Designing a minibinder against a Xanthomonadales mannitol repressor

The starting design was a 73-residue minibinder that lay with its second and third helices against the mannitol repressor from Xanthomonadales. The target sequence may represent just one domain of that protein. All structures and binding effects described here were predicted by computation, and none was measured in an experiment.

Target sequence: MRGQQVYPGHPDAYAHFAQFEDAFRTESDRGVAVLSMCVIEELLNERISNIVGTHSPEMVKVLAPPGRWSVLADAATMLGLLSPAERDDLKVLIKIRNWFAHKAMESLAFDHADVIDHLSRLKIYERFQVNGPAPINPRERFLNGVAAIYLIICMRDGVPPFEQQSDLHMSAT

Starting binder: MKKRLFPSDSKIGKEIKKYARRAKRAKSSFEYMIILIKLAAVVFEIFKERGRPPTLEELQEALREAIRRMREA

In silico complex, binder last:
């Protein structure tokens, strides 16, 4: 390329997620569930496009069809962005997002029994082994899971595709 | 395995120390994760200034070192 500075003006996925910190903190429960998963979807679309899109833009539509979260999660795992266990955790987050997105009721909240049931299957916090403060409510548990999944996908930038990944962890030992 | 991938007086080592202090003061589990993501972003930027992205091992070690420092101080 022409030697111009590449990084100014290019999205840095890590910094991009951090820009939503205030919005994630202040948004309604439905809003945060939908918005945070849109941020995950954007990241996955970008990564899949980087892996396959220069050779086959049509393949990007097959692997990351708009609104087809189950396909997206499985494609991401096949391409080496997630381990099978991390994919399972992503699928839990997707179910919660869909619960908020597809119900017309005005009183939807993370403390609803259905959401708490889905959250009970989320293993990413323990599996990722982050030693910070524990989530104190269901909204925090959901958002912690989103942040962990986002960080995991970001950290796998440049990992060879099609390798099955083991779970990432951040233990200090 | 190397014990000092990022010496405390290096540019990355200084950022690790800074973000470890911020992480210790985090008020929620989400804020804690955001702080770790911000550290990863800074580490990535410093490596890019040096002409290459960090490896997965380098990113993991930066985050692990920040967690270790948070526990110590």
């Amino acid at each position: 390329m022409r030697g111009q500075q590449v990084y100014p003006g290019h999205p840095d996925a890590y910094a991009h997620f951090a820009q939503f910190e205030d919005a994630f903190r202040t948004e309604s429960d439905r809003g945060v569930a939908v918005l945070s998963m849109c941020v995950i979807e954007e990241l996955l679309n970008e990564r899949i496009s980087n892996i396959v899109g220069t050779h086959s833009p049509e393949m990007v539509k097959v692997l990351a069809p708009p609104g087809r979260w189950s396909v997206l999660a499985d494609a991401a795992t096949m391409l080496g962005l997630l381990s099978p266990a991390e994919r399972d955790d992503l699928k839990v987050l997707i179910k919660i997002r869909n619960w908020f997105a597809h119900k017309a009721m005005e009183s939807l909240a993370f403390d609803h029994a259905d959401v708490i049931d889905h959250l009970s299957r989320l293993k990413i916090y323990e599996r990722f082994q982050v030693n910070g403060p524990a989530p104190i409510n269901p909204r925090e548990r959901f958002l912690n899971g989103v942040a962990a999944i986002y960080l995991i996908i970001c950290m796998r930038d440049g990992v060879p595709p099609f390798e099955q990944q083991s779970d990432l962890h951040m233990s200090a030992t | 395995m190397k014990k000092r991938l990022f010496p405390s007086d290096s540019k990355i080592g200084k950022e690790i120390k800074k973000y470890a202090r911020r992480a210790k003061r985090a008020k929620s589990s989400f804020e804690y994760m955001i702080i770790l993501i911000k550290l990863a972003a800074v580490v990535f930027e410093i490596f890019k200034e040096r002409g290459r992205p960090p490896t997965l091992e380098e990113l993991q070690e930066a985050l692990r070192e920040a967690i270790r420092r948070m526990r110590e101080a």

Helix 2 of the binder set Phe30, Met33, Ile34 and Ile37 against a largely hydrophobic target surface that included Phe17, Phe24, Phe128, Ala147 and Leu151. Further along, its Ala40, Ala41 and Phe44 met the target's Tyr14. Helix 3 rested on the target's Met155 and the loops carrying Asn131 and Met170. Each candidate carried one mutation in the binder and was compared with the parent sequence, meaning the best design up to that point.

1. R64W was predicted to leave binding essentially unchanged. In helix 3, Arg64 had packed on the target's Met170 and hydrogen-bonded to the backbone of His169. Tryptophan gave up that bond but spread across Met170, Ser171 and Ala172, so broader packing may have offset the polar loss. The starting design remained the parent sequence.

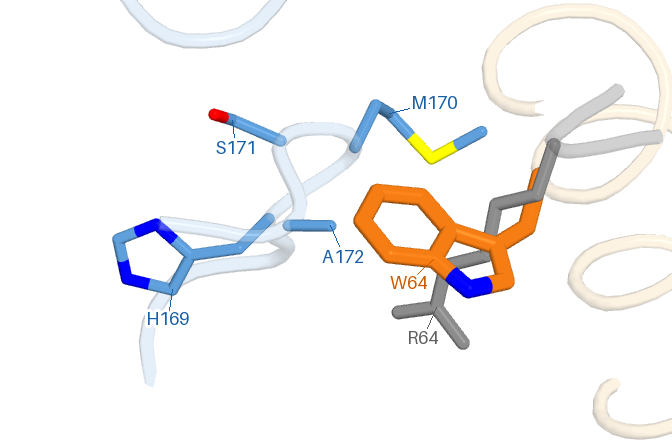
R64W beside target His169, Met170, Ser171 and Ala172, with the old side chain in gray, the new one in orange and target residues in blue. In every panel, a dashed line is a polar contact in that particular model; the text goes by what most predictions agree on, which may be fewer bonds.

2. For S29V, the predicted effect was negative. Ser29, at the start of helix 2, had touched the target's Pro135 and hydrogen-bonded to Glu140. Valine packed against both and against Asn144, but it has no hydroxyl to offer a carboxylate. The added packing apparently did not repay the lost bond, and serine stayed.

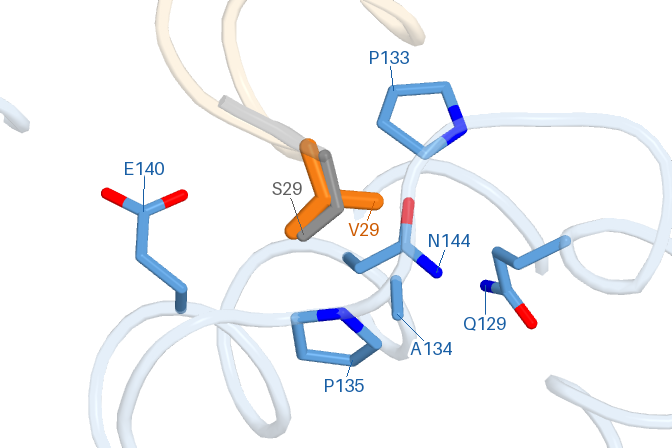
S29V among target Pro133, Pro135, Glu140 and Asn144.

3. K38E was predicted to improve binding and entered the parent sequence. Lys38, midway along helix 2, had packed on the target's Ala18 and formed a salt bridge with Glu21. Glutamate kept only the Ala18 contact, while the backbone of binder Phe30 gained a hydrogen bond to target Asn144. Losing a salt bridge would ordinarily be a cost, so the local contacts do not explain the gain, though a small shift in seating may have contributed.

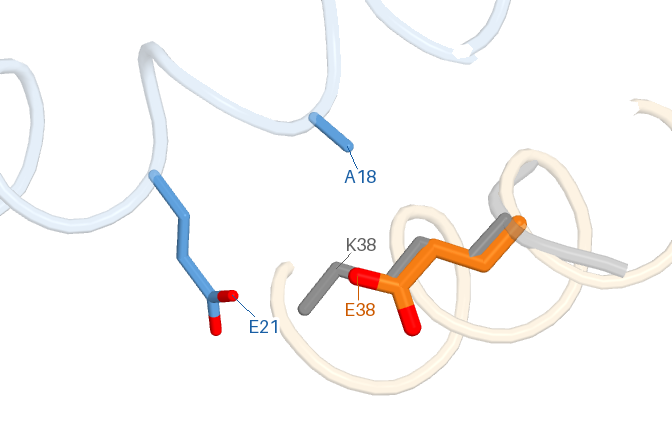
K38E with target Ala18 and Glu21.

4. Predicted affinity was much higher with F44Y, which was carried forward alongside Glu38. In the parent sequence, Phe44 lay late in helix 2 against the target's Gly9, His10, Pro11 and Tyr14, of which tyrosine retained Pro11 and Tyr14. At the other end of the helix, binder Ser29 picked up target Tyr125 and Asn144 as the Phe30 backbone bond disappeared, and in helix 3 Gln60 reached target Leu168. The new hydroxyl had no evident partner, so the benefit may have come from a more polar edge or from this resettling.

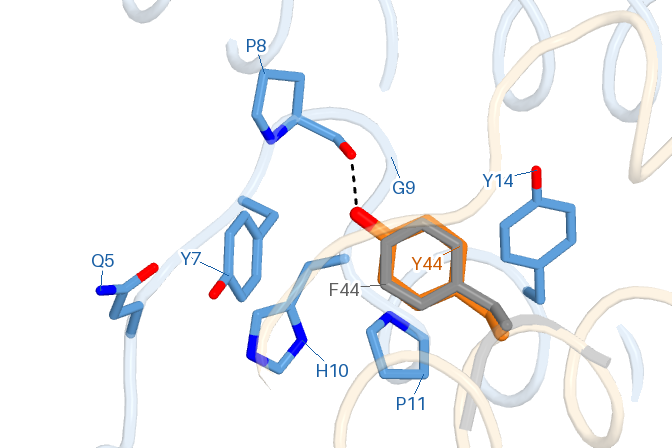
F44Y near target Gly9, His10, Pro11 and Tyr14.

5. Y44T was computed to be favorable, and threonine replaced tyrosine in the parent sequence. The smaller side chain let go of the target's Pro11 and touched only Tyr14, while binder Phe30 lost contact with target Glu21. From phenylalanine to tyrosine to threonine, predicted binding rose as the local footprint shrank. I infer that this position needed no ring and may have preferred a hydroxyl-bearing side chain.

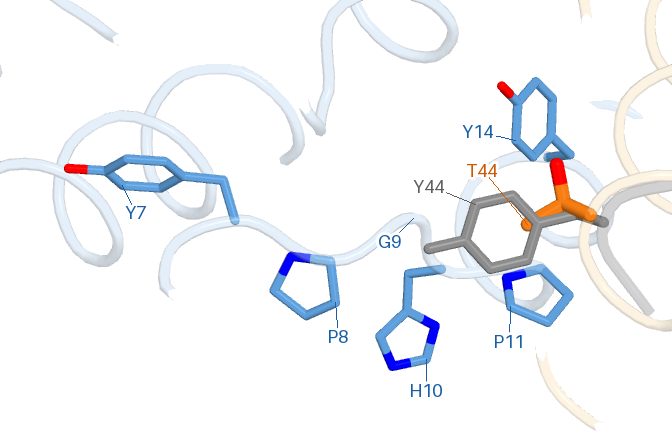
Y44T beside target Pro11 and Tyr14.

6. S29A was predicted to impair binding severely and was dropped. By now Ser29 hydrogen-bonded to both Glu140 and Asn144 of the target and packed on Tyr125 and Pro135. Alanine stayed against Pro135 and Glu140, but only the binder's backbone, at residues 29 and 30, now bonded to Glu140. Together with the valine result, this suggested that the hydroxyl mattered and small size alone was insufficient.

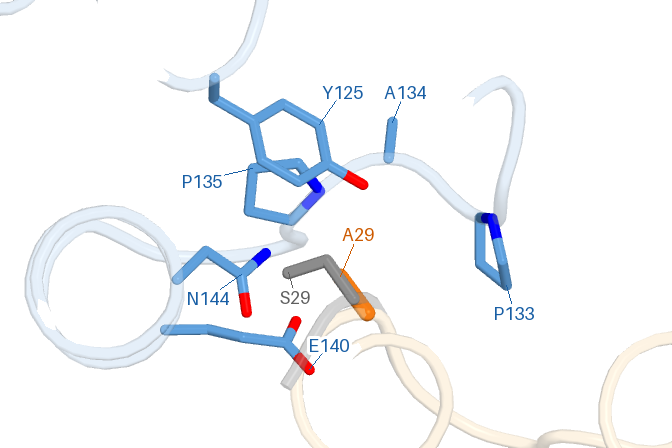
S29A surrounded by target Tyr125, Pro135, Glu140 and Asn144.

7. With L36A, predicted affinity was far lower, so leucine was retained. Leu36 had reached from helix 2 to the target's Val130, whereas alanine merely grazed Leu151. The bond from binder Ser29 to target Glu140 also went, as did the packing of binder Met33 on target Tyr125. Shortening the side chain probably left a gap that loosened the neighboring interface.

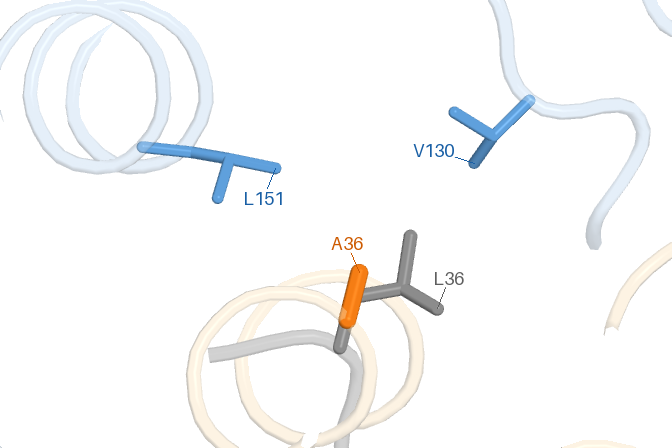
L36A with target Val130 and Leu151.

8. The predicted effect of E45R was negative, and the mutation was not kept. Glu45, late in helix 2, had been near the target's Asp12 in the starting design, which might make a positive charge look attractive. In this parent sequence, however, it had no stable target contact, and arginine found none either. Binder Ser29 lost its bond to target Glu140, but nothing local accounted for the decline.

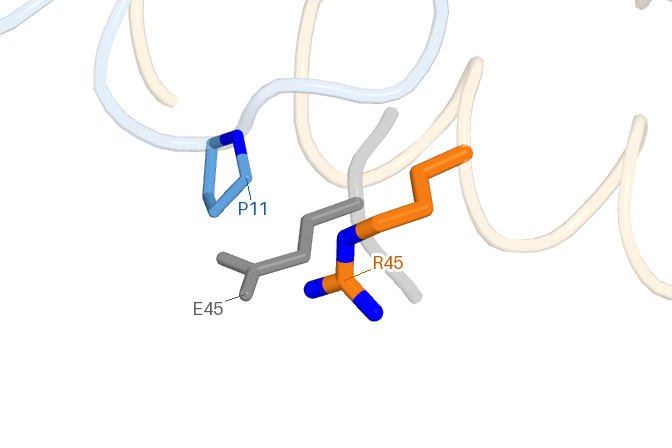
E45R near target Pro11.

9. S28R was computed to be strongly unfavorable and was rejected. Ser28, in the loop leading into helix 2, had only brushed the target's Pro133 and Glu140. Arginine could in principle pair with that glutamate, but the candidate could not be placed reliably on the target, so its contacts are unknown. Crowding beside the Ser29 site is one possible cause.

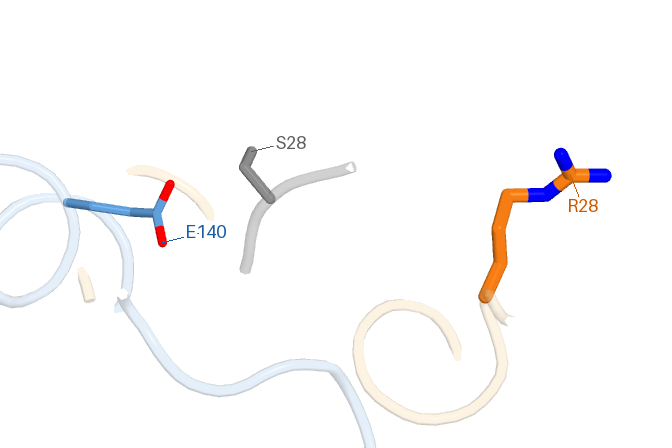
S28R near target Glu140, with the variant superimposed on the pose of the parent sequence.

10. R64Q was predicted to impair binding, leaving arginine in place. In this parent sequence, Arg64 hydrogen-bonded to the target backbone at His169, Met170 and Ser171. Glutamine preserved the packing on Met170 but none of those bonds. Its shorter, neutral side chain presumably could not match the reach and multiple donors of arginine along this loop.

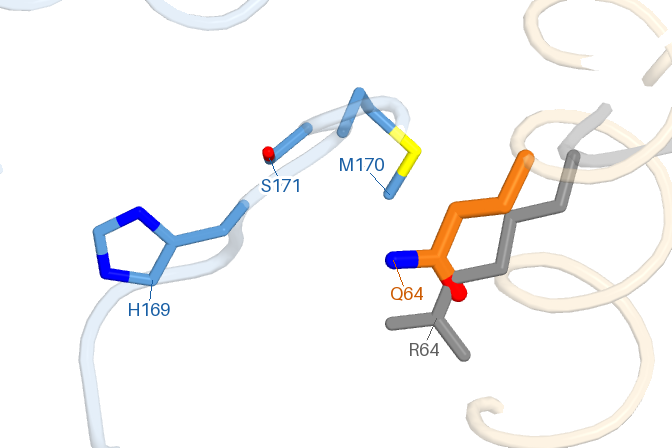
R64Q against target His169, Met170 and Ser171.

11. M33Q gave a much lower predicted affinity and was set aside. Met33 projected from helix 2 among the target's Tyr125, Phe128, Ala147 and Ala148. Glutamine added a hydrogen bond to the backbone of Asn144 but lost Phe128 and Ala148. Although the side chains are similar in length, burying an amide in this hydrophobic pocket probably cost more than the bond returned.

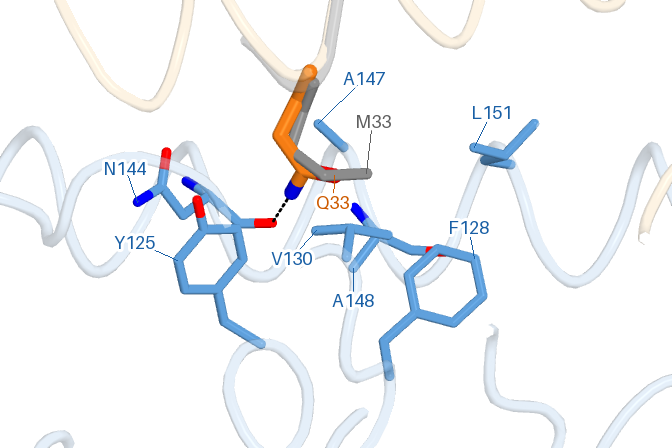
M33Q among target Tyr125, Phe128, Asn144, Ala147 and Ala148.

12. For R64H, the predicted effect was strongly negative, and Arg64 stayed. Histidine packed on the target's Met170 and Ser171 and still bonded to the Ser171 backbone, but the bonds to His169 and Met170 were gone. A short, rigid ring seemed poorly suited to following the loop. The contacts do not explain why it fared worse than glutamine, which had kept no such bond.

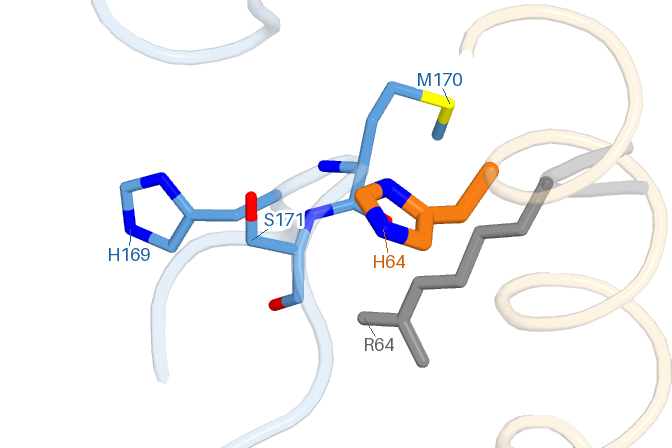
R64H beside target His169, Met170 and Ser171.

13. L36F was predicted to impair binding greatly and was not adopted. Despite its size, phenylalanine lost leucine's contact with the target's Val130 and made no lasting replacement. Binder Ile67 also came away from target Asn131. With alanine and phenylalanine both disfavored, this helix 2 position appeared to depend on leucine's size and shape as well as its hydrophobicity.

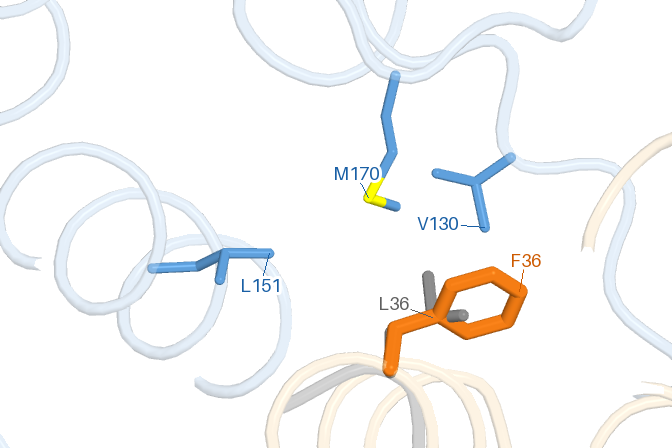
L36F with target Val130, Leu151 and Met170.

14. Predicted affinity was sharply lower for F30Y, so phenylalanine remained. Phe30, early in helix 2, had nestled among the target's Phe17, Phe24, Leu143 and Ala147. Tyrosine kept Leu143 and Ala147 but exchanged the aromatic partners for Glu21, and binder Met33 lost target Tyr125 and Phe128. The pocket probably could not accommodate the hydroxyl without displacing the ring, even though the same substitution had been favored at position 44.

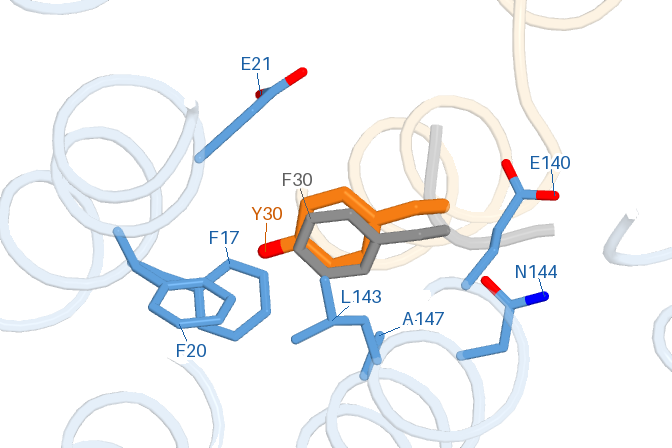
F30Y among target Phe17, Glu21, Leu143 and Ala147.

15. A41L was computed to be unfavorable and was discarded. Ala41 sat against the target's Tyr14, and leucine kept that contact while extending to Cys154. One helical turn away, however, binder Glu38 lost target Ala18. The extra bulk may have propped helix 2 away from the surface.

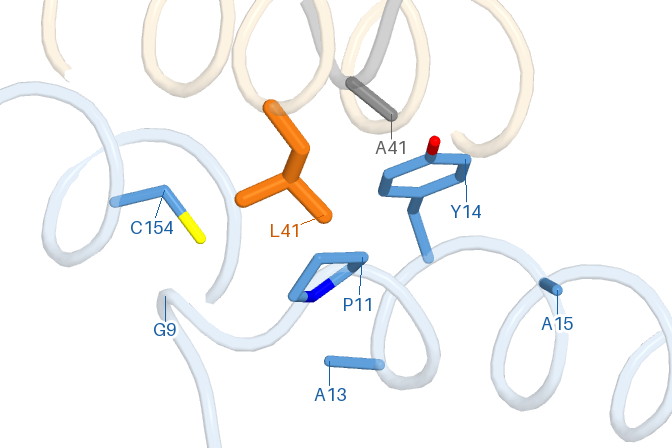
A41L near target Tyr14 and Cys154.

16. Y32W had a large negative predicted effect, and the parent sequence kept tyrosine. From helix 2, Tyr32 had lain along the target's Val130, Gly132 and Pro133 and hydrogen-bonded to the Val130 backbone. Tryptophan covered the same residues without that bond, and binder Met33 and Leu36 lost target Tyr125 and Val130, respectively. Tyrosine likely suited this loop by combining a flat ring with a well-placed donor.

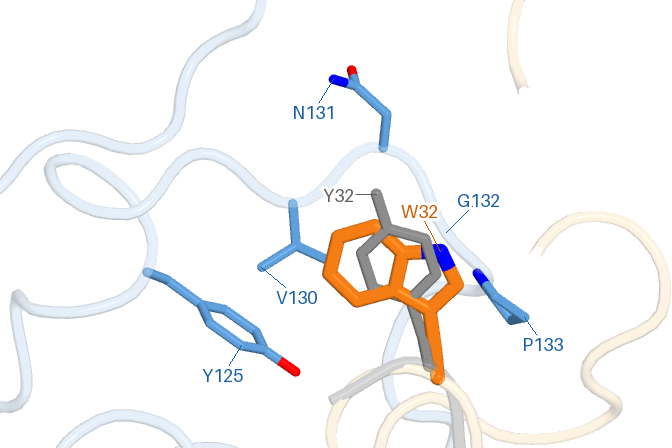
Y32W along target Val130, Asn131, Gly132 and Pro133.

17. L63Y was predicted to impair binding substantially and was not retained. Leu63 in helix 3 had packed on the target's Met155 and Met170, and tyrosine added Leu151. Nearby, binder Gln60 lost its packing on target Leu168 and Met170, and Arg64 lost its bond to the His169 backbone. The larger ring seemed to gain its contact at the expense of its neighbors' hold on the loop.

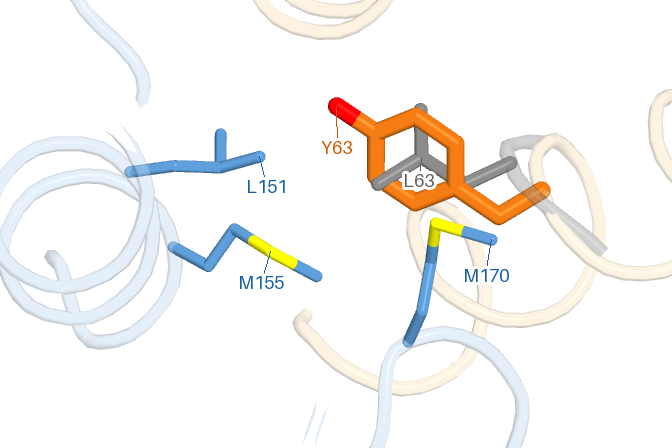
L63Y among target Leu151, Met155 and Met170.

18. R64Y was computed to be highly unfavorable, and arginine was again kept. Tyrosine packed on the target's Met170 but made none of arginine's backbone bonds. It also lacked the wider coverage of Ser171 and Ala172 that may have compensated in the tryptophan candidate, although that comparison had used an earlier parent sequence.

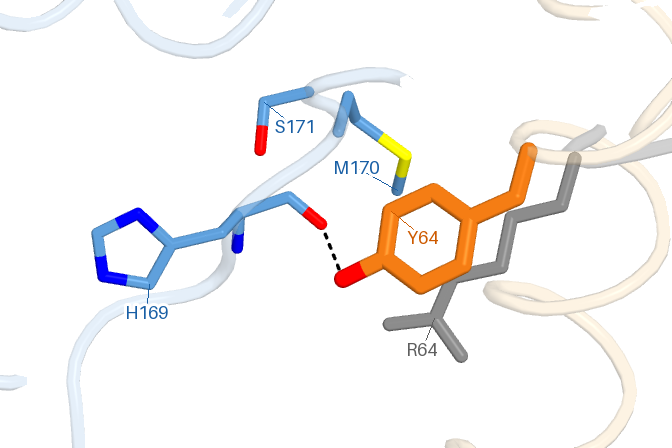
R64Y next to target His169, Met170 and Ser171.

The best design overall was candidate 5, which differed from the start by K38E/F44T. Its predicted affinity was much higher than that of the starting design, and its interface was modelled with confidence.

Final binder: MKKRLFPSDSKIGKEIKKYARRAKRAKSSFEYMIILIELAAVVTEIFKERGRPPTLEELQEALREAIRRMREA

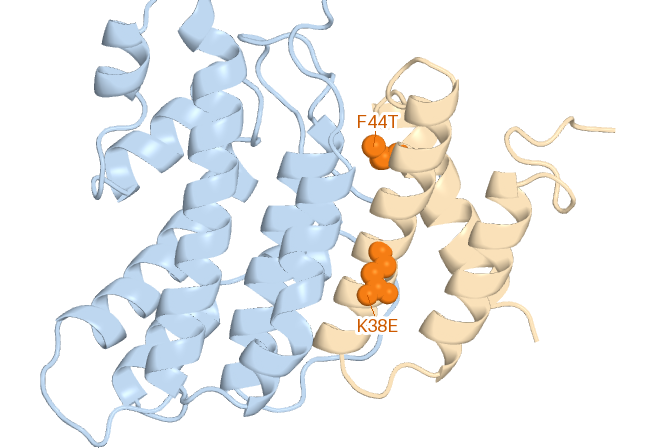
The whole final complex, with the target in pale blue, the binder in pale orange and the side chains changed by K38E/F44T as orange spheres.

For this target, the predictions favor a closely fitted hydrophobic core on binder helix 2: Phe30 against the target's Phe17 and Phe24, Met33 against Tyr125 and Phe128, and Leu36 against Val130. Binder Ile34 and Ile37 complete that surface, although they were not varied. On helix 3, the predictions favor leucine over tyrosine at position 63, against the target's Met155 and Met170.

Around this core, they favor well-placed hydrogen bonds from binder Ser29 to target Glu140 and Asn144, from Tyr32 to the Val130 backbone, and from Arg64 to the backbone of His169 through Ser171. Near the target's Tyr14, they prefer a small alanine at binder position 41 and threonine at 44. Glutamate is preferred to lysine at 38, for reasons that remain unclear given the nearby target Glu21.

The predictions argue against polar groups at binder positions 30 and 33, extra bulk at 32, 36, 41 and 63, shrinking Leu36, removing the Ser29 hydroxyl, and arginine at 28 or 45. An added contact or a seemingly complementary charge was not enough by itself to raise predicted affinity.